Q: The target is a bacterial single-stranded DNA-binding protein: MNLNKAMIIGNVTRDPDSRTTSGGQTVALFSVATNRAWTDPSGAKKEQVEFHSVVAWRKLAEIVSQYVKKGAKIFVEGRLQTRSWDDPSGQKKYRTEIVAENIIMLDRKPAADKVSEEAPAPQEAPAAAEPEINVEDIPF

The starting binder is a 67-residue minibinder: GDEDEAFEAMLRFFASIAEDLAEEGISSEDKLEIMAFYAEFYKDEFEVDDEDLERLKEIAKEFLEES

Folding the sequences together gives this model.
């Protein structure tokens, strides 16, 4: 028995690209940014951003093309798929994508969560998007 | 040359995509369209221009027809 599962929550970095083929297959490609923010022992604020390539197929891709825009906060769950090839210098290159199996849009209209409603698209450093409801947040 | 090596690297990347699409049960015609879509999405990362992109699409078509 094996398990191949990835789960991320983050912000879409630009409007997704999507295509529907002549045969009716829909595919969407997009990138999701995840942020880590912490304070190190010296009191300095640190931030780290990871970018994840995501591919969605069929109905999920249709949902992405209709509803997901730059800056959208989403949950993506899927499997990892890694490709490898040799570049011209003989070096082996790798590319990993998350093949989406479930996508949940997390953008809601919170009454007073954050200020800007019209441009809720933090592209690079959305560290300020820390949820203040952390205390009561809670699904724990 | 250098251009030929970069172009060949991109061909190998696309061959891997074609294999994945076969596992998903996607038709040969849809494979070509999806590979073209992937090529557009990744062209800057591979540093290919629009002419090389079109060559890639033609070669992918021939490659899929050799099955």
């Amino acid at each position: 028995m094996n398990l191949n599962k990835a789960m991320i929550i983050g912000n879409v970095t630009r409007d997704p690209d999507s295509r529907t083929t002549s045969g009716g297959q829909t595919v969407a490609l997009f990138s999701v940014a995840t942020n880590r923010a912490w304070t190190d022992p010296s009191g300095a604020k640190k931030e780290q951003v990871e970018f994840h390539s995501v591919v969605a197929w069929r109905k999920l891709a249709e949902i992405v093309s209709q509803y997901v825009k730059k800056g959208a906060k989403i949950f993506v769950e899927g499997r990892l798929q890694t490709r490898s090839w040799d570049d011209p210098s003989g070096q082996k290159k790798y590319r990993t994508e998350i093949v989406a199996e479930n996508i949940i849009m997390l953008d809601r209209k919170p009454a007073a969560d954050k200020v800007s409603e019209e441009a809720p698209a933090p592209q690079e450093a959305p560290a300020a998007a820390e949820p203040e409801i952390n205390v009561e947040d809670i699904p724990f | 040359g250098d251009e030929d090596e970069a172009f060949e690297a991109m061909l190998r990347f696309f061959a891997s995509i074609a294999e994945d699409l076969a596992e998903e049960g996607i038709s040969s015609e849809d494979k070509l369209e999806i590979m073209a879509f992937y090529a557009e999405f990744y062209k800057d990362e591979f540093e290919v221009d629009d002419e090389d992109l079109e060559r890639l699409k033609e070669i992918a078509k021939e490659f899929l027809e050799e099955s």

Where do they meet?

A: Two binder helices lie across the target's strands. The first reaches the target's W57, Q81, R83, W85 and P88. The second covers the target's stretch from D17 to L29, along with R95 and E97. All structures and outcomes here are predicted, not measured.

Q: Each candidate is compared with the parent, the best design so far. Describe the change in predicted affinity from A9→N with F37→L.

A: It rises sharply, and this candidate becomes the parent. Where the binder's A9 touched the target's P88, asparagine hydrogen-bonds to the target's W85. Leucine at 37 gives up the target's A28 but still covers D17, S18, R19, V27 and L29. The binder's R12 also gains a hydrogen bond to the target's D87 backbone. Better polar anchoring may help, but neither mutation is tested alone.

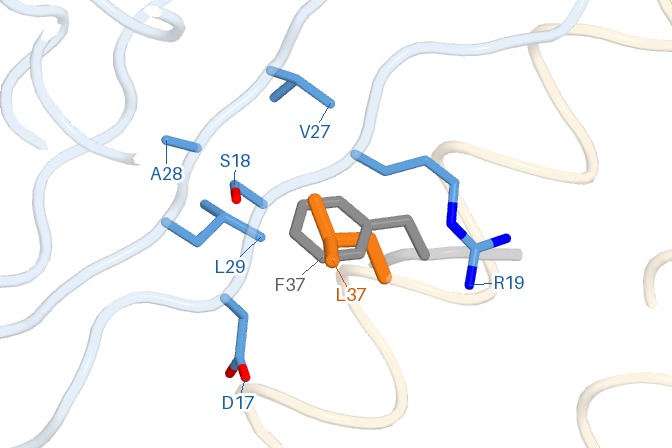
F37→L beside the target's D17, R19, V27 and L29, with the old side chain gray, the new one orange and target residues blue. Here and below, any dashes link polar atoms that lie close in one sampled model; a bond that most other predictions lack is treated as absent in the text.

Q: Do I17→E and F46→M improve complementarity with the target?

A: No, predicted binding is far worse, and the parent stays. The binder's I17 lay against the target's R83, and its F46 against the target's W85. The candidate has no reliable placement, so I can only infer that these spots prefer nonpolar bulk, even beside an arginine.

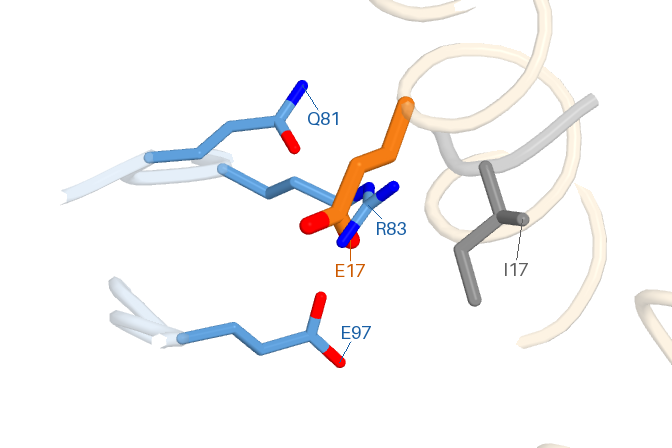
I17→E laid onto the parent's pose, near the target's Q81, R83 and E97.

Q: Would you expect E8→L with Y38→Q to loosen the binder's hold?

A: Yes, the modelled hold loosens greatly, so neither is kept. Leucine at 8 touches the target's P88, as glutamate did. Glutamine at 38 still meets the target's L29 but loses tyrosine's packing and hydrogen bond with E97, which makes it the likelier cause.

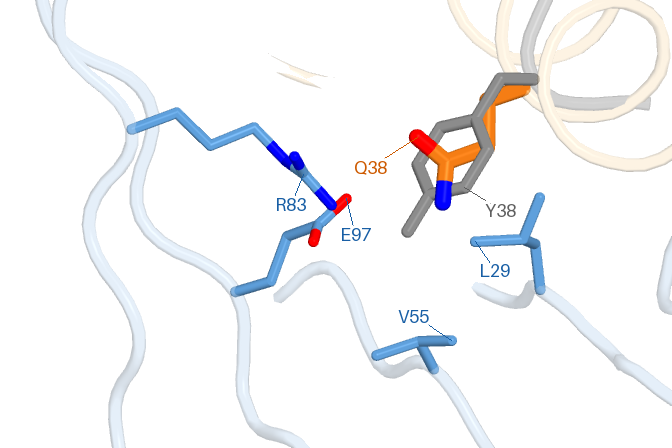
Y38→Q among the target's L29, V55, R83 and E97.

Q: What is the effect of E29→F with F41→W?

A: Negative, and strongly so in the prediction, which leaves the parent in place. The binder's E29 hydrogen-bonded to the target's S22, which phenylalanine cannot do. Its F41 rested on the target's L29 and F30, where tryptophan may be too large. The new pose is too uncertain to check either idea.

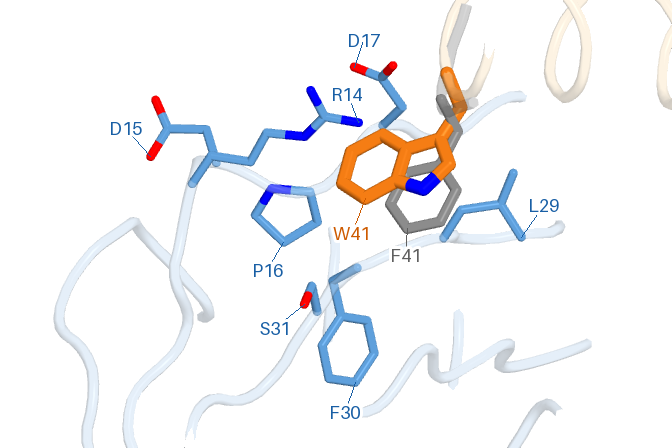
F41→W near the target's R14, D17, L29 and F30.

Q: After D20→E and L21→A, how well does the binder bind?

A: Probably far less well, by prediction, and both are dropped. Glutamate at 20 keeps the salt bridge to the target's R83 and also reaches R79 and W57. Alanine at 21 still touches that tryptophan, with less surface than leucine offered. Further along, the binder loses contact with the target's P88 and its hydrogen bond to W85, so the local gains may come at the cost of the helix's seating.

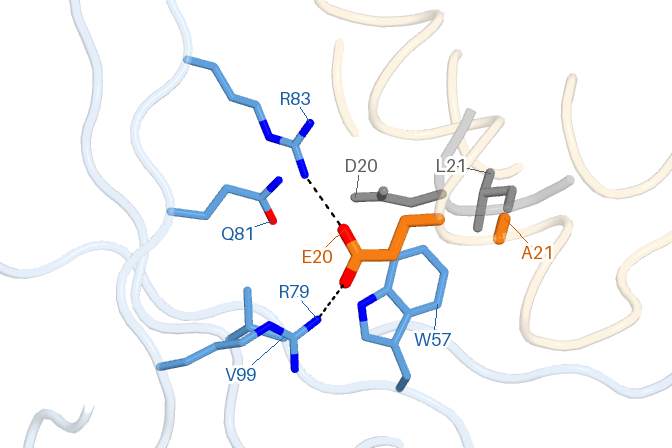
D20→E and L21→A near the target's W57, R79 and R83, with the old binder laid onto the new pose.

Q: How does predicted affinity change with N9→V and D20→E?

A: It falls steeply, with no trustworthy pose, and the parent stands. Valine cannot make the side-chain hydrogen bond that the binder's N9 offered the target's W85. Glutamate at 20 keeps the charge that paired with the target's R83, but has now appeared in two much weaker candidates, so its extra length is also suspect.

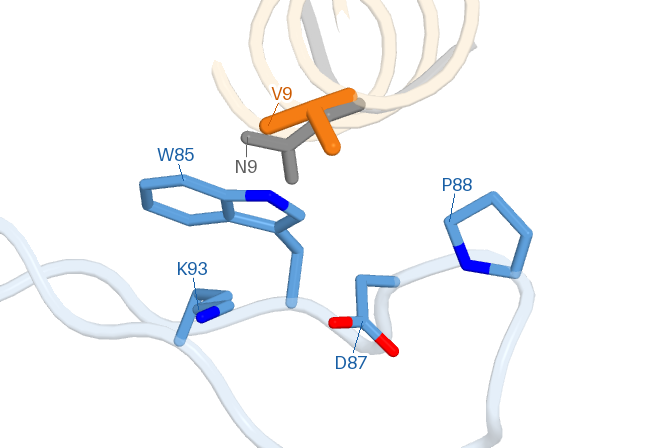
N9→V beside the target's W85, D87 and P88.

Q: Do Y38→N and F41→D make for a better fit?

A: No, computed binding worsens greatly, and neither is retained. Both binder rings lay on the target's L29, with Y38 also bonding to the target's E97 and F41 touching its F30. Small polar residues would presumably leave that nonpolar patch poorly covered, though the model cannot settle on a complex.

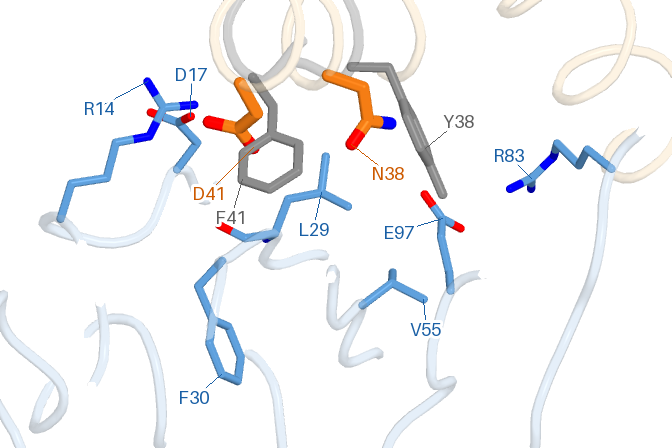
Y38→N and F41→D laid onto the parent's pose, near the target's L29, F30 and E97.

Q: Should E33→M with Y38→L loosen the hold?

A: Yes, by a wide predicted margin, so the parent continues. The binder's E33 hydrogen-bonded to both the side chain and backbone of the target's S22, and its Y38 to the target's E97. These nonpolar replacements are ill suited to either job, a plausible reason why no dependable pose emerges.

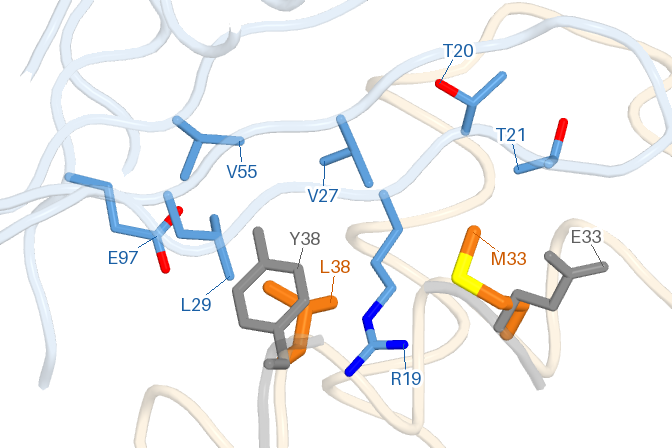
E33→M and Y38→L near the target's T21, L29 and E97.

Q: What is the effect of E33→Q with L37→H, briefly?

A: Very negative in the model, and the pair is set aside. Glutamine at 33 preserves the hydrogen bonds to the target's S22. Histidine at 37 adds bonds to the target's D17 while losing S18. However, the binder's N9 and R12 lose their bonds to the target's W85 and D87, respectively. A polar ring may also be a poor cover for the target's V27 and L29.

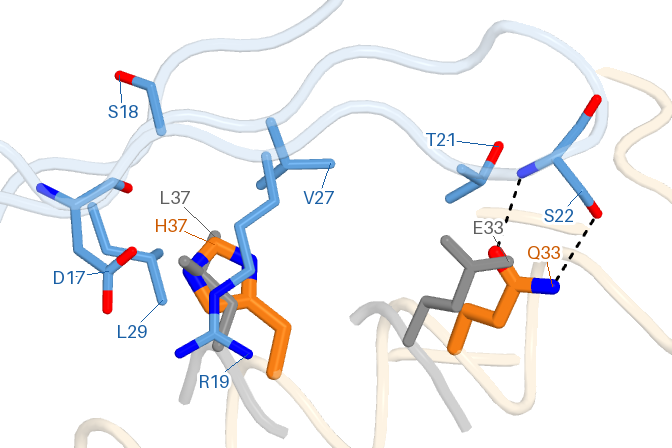
E33→Q and L37→H beside the target's D17, S22, V27 and L29.

Q: How well does it bind after F13→L and E33→K?

A: Much less well than the parent, the prediction says, so these go no further. The binder's F13 sat against the target's W85 and R95, and leucine lacks its flat face. Lysine reverses the charge at 33, where glutamate bonded to the target's S22. Either could matter, and the pose is unresolved.

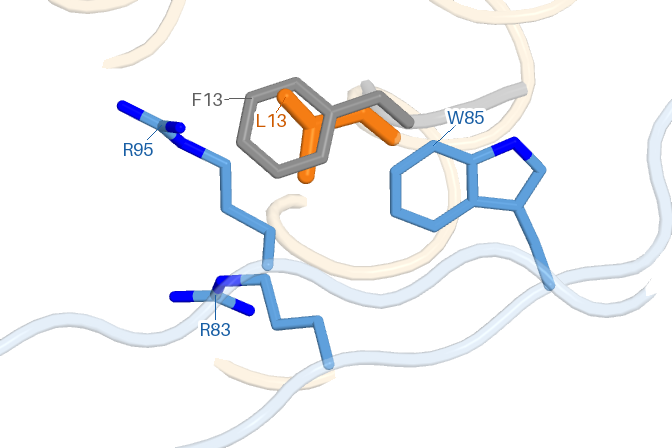
F13→L among the target's R83, W85 and R95.

Q: Describe what R12→E and E33→A do to predicted affinity.

A: It drops heavily, and the parent is unchanged. Glutamate at 12 still touches the target's W85 but loses arginine's hydrogen bonds to the backbone of D86 and D87, and puts negative charge near those acids. Alanine at 33 still touches the target's T21 but loses S22. Both helices thus give up polar anchors, which probably explains the fall.

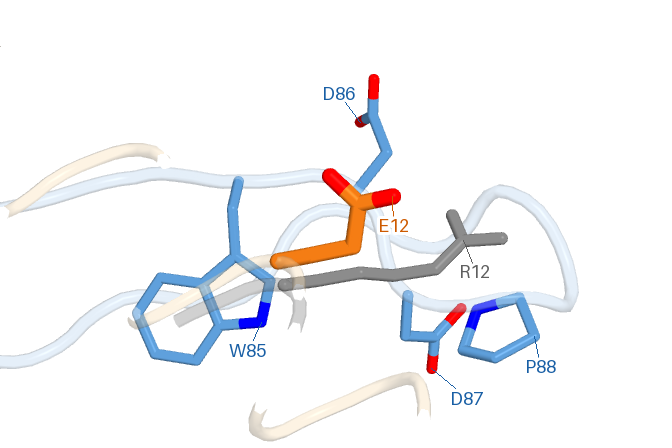
R12→E beside the target's W85, D86 and D87.

Q: Is complementarity improved by E33→P with Y38→L?

A: No, modelled binding is much poorer, and both are discarded. No convincing complex forms. These side chains cannot hydrogen-bond to the target's S22 and E97 as the old ones did, and proline may also distort the binder's second helix.

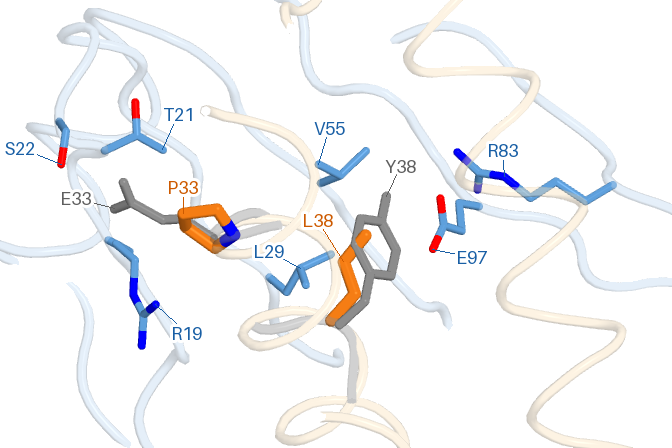
E33→P and Y38→L laid onto the parent's pose, near the target's S22, L29 and E97.

Q: Would D30→P with E33→R loosen the binder's grip?

A: Yes, the expected grip is far looser, so the parent remains. The binder's D30 hydrogen-bonded to the target's T21 and G23, and its E33 to the target's S22. Proline removes an acceptor, and arginine turns another into a donor. That probably unfastens this turn of the target, though the candidate's placement is uncertain.

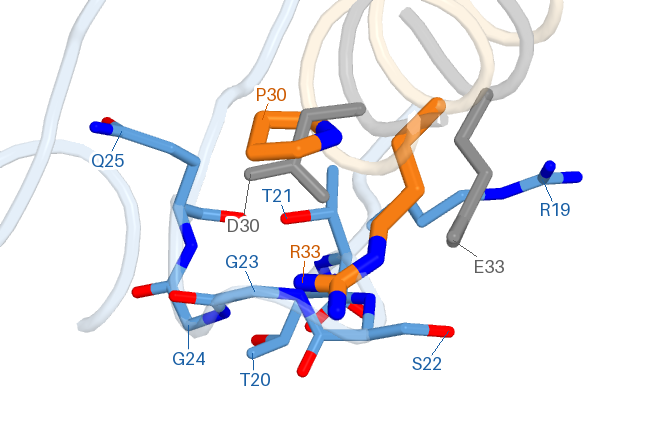
D30→P and E33→R laid onto the parent's pose, near the target's T21, S22 and G23.

Q: How do E45→Q and F46→L affect binding?

A: Negatively, with a large predicted loss, and neither carries forward. At binder position 45, a salt bridge to the target's R95 becomes a neutral hydrogen bond. Leucine at 46 only grazes that arginine and gives up phenylalanine's contact with the target's W85. The charge and the ring may both count.

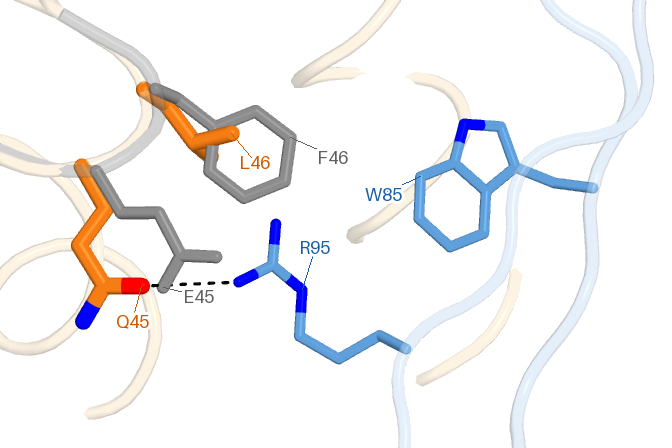
E45→Q and F46→L beside the target's W85 and R95.

Q: With I26→F and E33→F, how well does it bind?

A: Probably much worse, as computed, so we keep the parent. In the binder's loop, phenylalanine at 26 meets the target's Q25 and W57, where isoleucine only brushed W57. Phenylalanine at 33 lies on the target's T21 and S22 without glutamate's hydrogen bonds. The added packing apparently does not compensate.

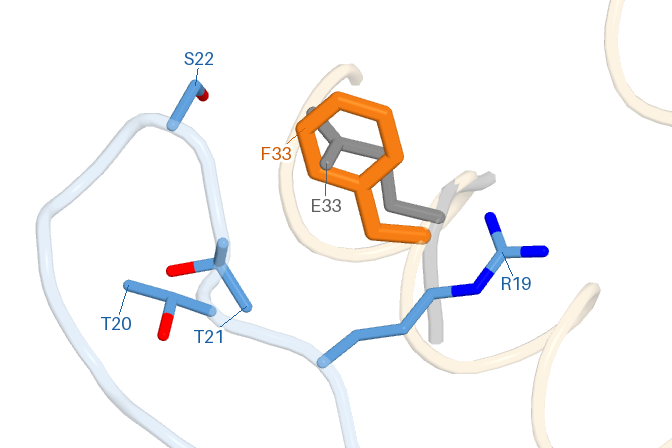
E33→F near the target's R19, T21 and S22.

Q: What change in predicted affinity follows R12→K with L37→H?

A: A large fall, and the parent holds. Lysine at 12 keeps the target's W85 and the backbone bond to D86 but loses D87, perhaps for want of arginine's broad hydrogen-bonding tip. Histidine at 37 keeps leucine's contacts and again bonds to the target's D17. In neither histidine candidate do those bonds yield a net gain.

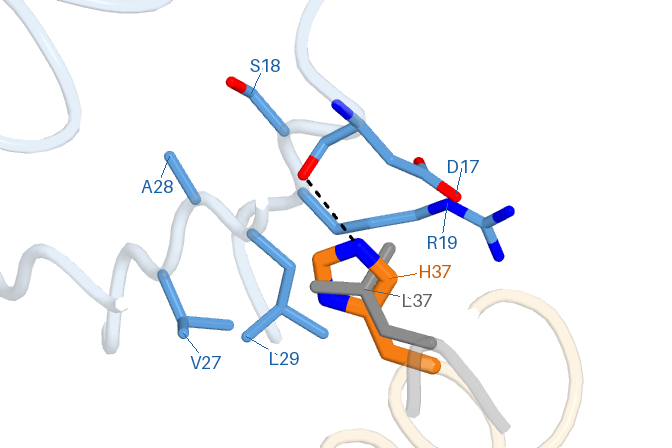
L37→H among the target's D17, R19, V27 and L29.

Q: Do I26→V and I34→M complement the target better?

A: No, predicted binding is much weaker, and both are left behind. Valine at 26 trades a faint touch on the target's W57 for one on Q25. Methionine at 34 keeps the target's T21 and W57 and adds Q25, while the binder's E5 leaves the target's P88. These small shifts do not explain so large a drop.

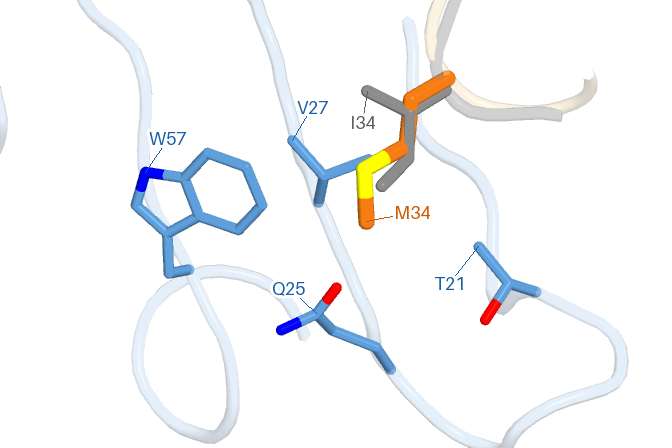
I34→M among the target's T21, Q25, V27 and W57.

Q: Would you expect S16→L with E45→D to loosen the hold?

A: No, the predicted hold tightens greatly, and this becomes the parent. The binder's S16 hardly reached the target's R83 and S84, whereas leucine nestles against both and W85. Aspartate at 45 keeps the salt bridge to the target's R95, which now meets the binder's F46 in place of Y42. Filling the space at 16 is an appealing explanation, but the shorter acid may contribute.

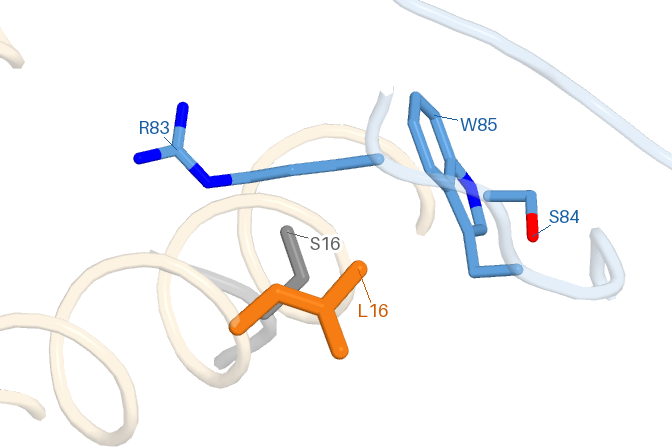
S16→L beside the target's R83, S84 and W85.

Q: Which design is best overall?

A: That one, carrying A9→N, S16→L, F37→L and E45→D. Its interface is confidently modelled, and it is predicted to bind far better than the start.

Its sequence is: GDEDEAFENMLRFFALIAEDLAEEGISSEDKLEIMALYAEFYKDDFEVDDEDLERLKEIAKEFLEES

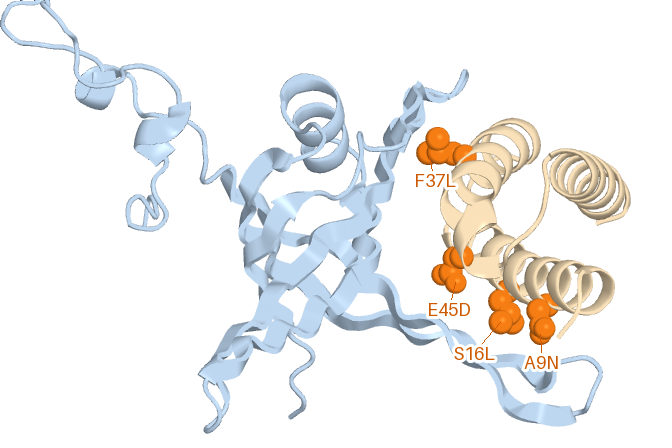
The final complex, with the target pale blue, the binder pale orange and the side chains that differ from the start as orange spheres.

Q: What does this target want from a binder?

A: The predictions favor a nonpolar center with polar anchors around it, although paired mutations make each position's role an inference. Around the target's R83, W85 and R95, they favor binder rings at 13 and 46, leucine at 16 and isoleucine at 17. The binder's L21, I26 and I34 cover the target's W57, while its L37, Y38 and F41 cover the target's L29.

Among the anchors, the binder's N9 bonds to the target's W85, and its R12 to the backbone of the target's D86 and D87. Aspartates at binder positions 20 and 45 pair with the target's R83 and R95. The binder's D30 and E33 hold the target's T21 to G23, with E33 also pairing with R19. In the final model, the hydrogen bond to the target's E97 comes from the binder's Y42 and no longer from Y38.

The predictions disfavor shrinking the binder's rings at 13, 38, 41 and 46, placing polar residues at 17 or 37, replacing R12 or E33, and putting proline in the second helix. They also caution against counting on extra local contacts when anchors elsewhere are lost.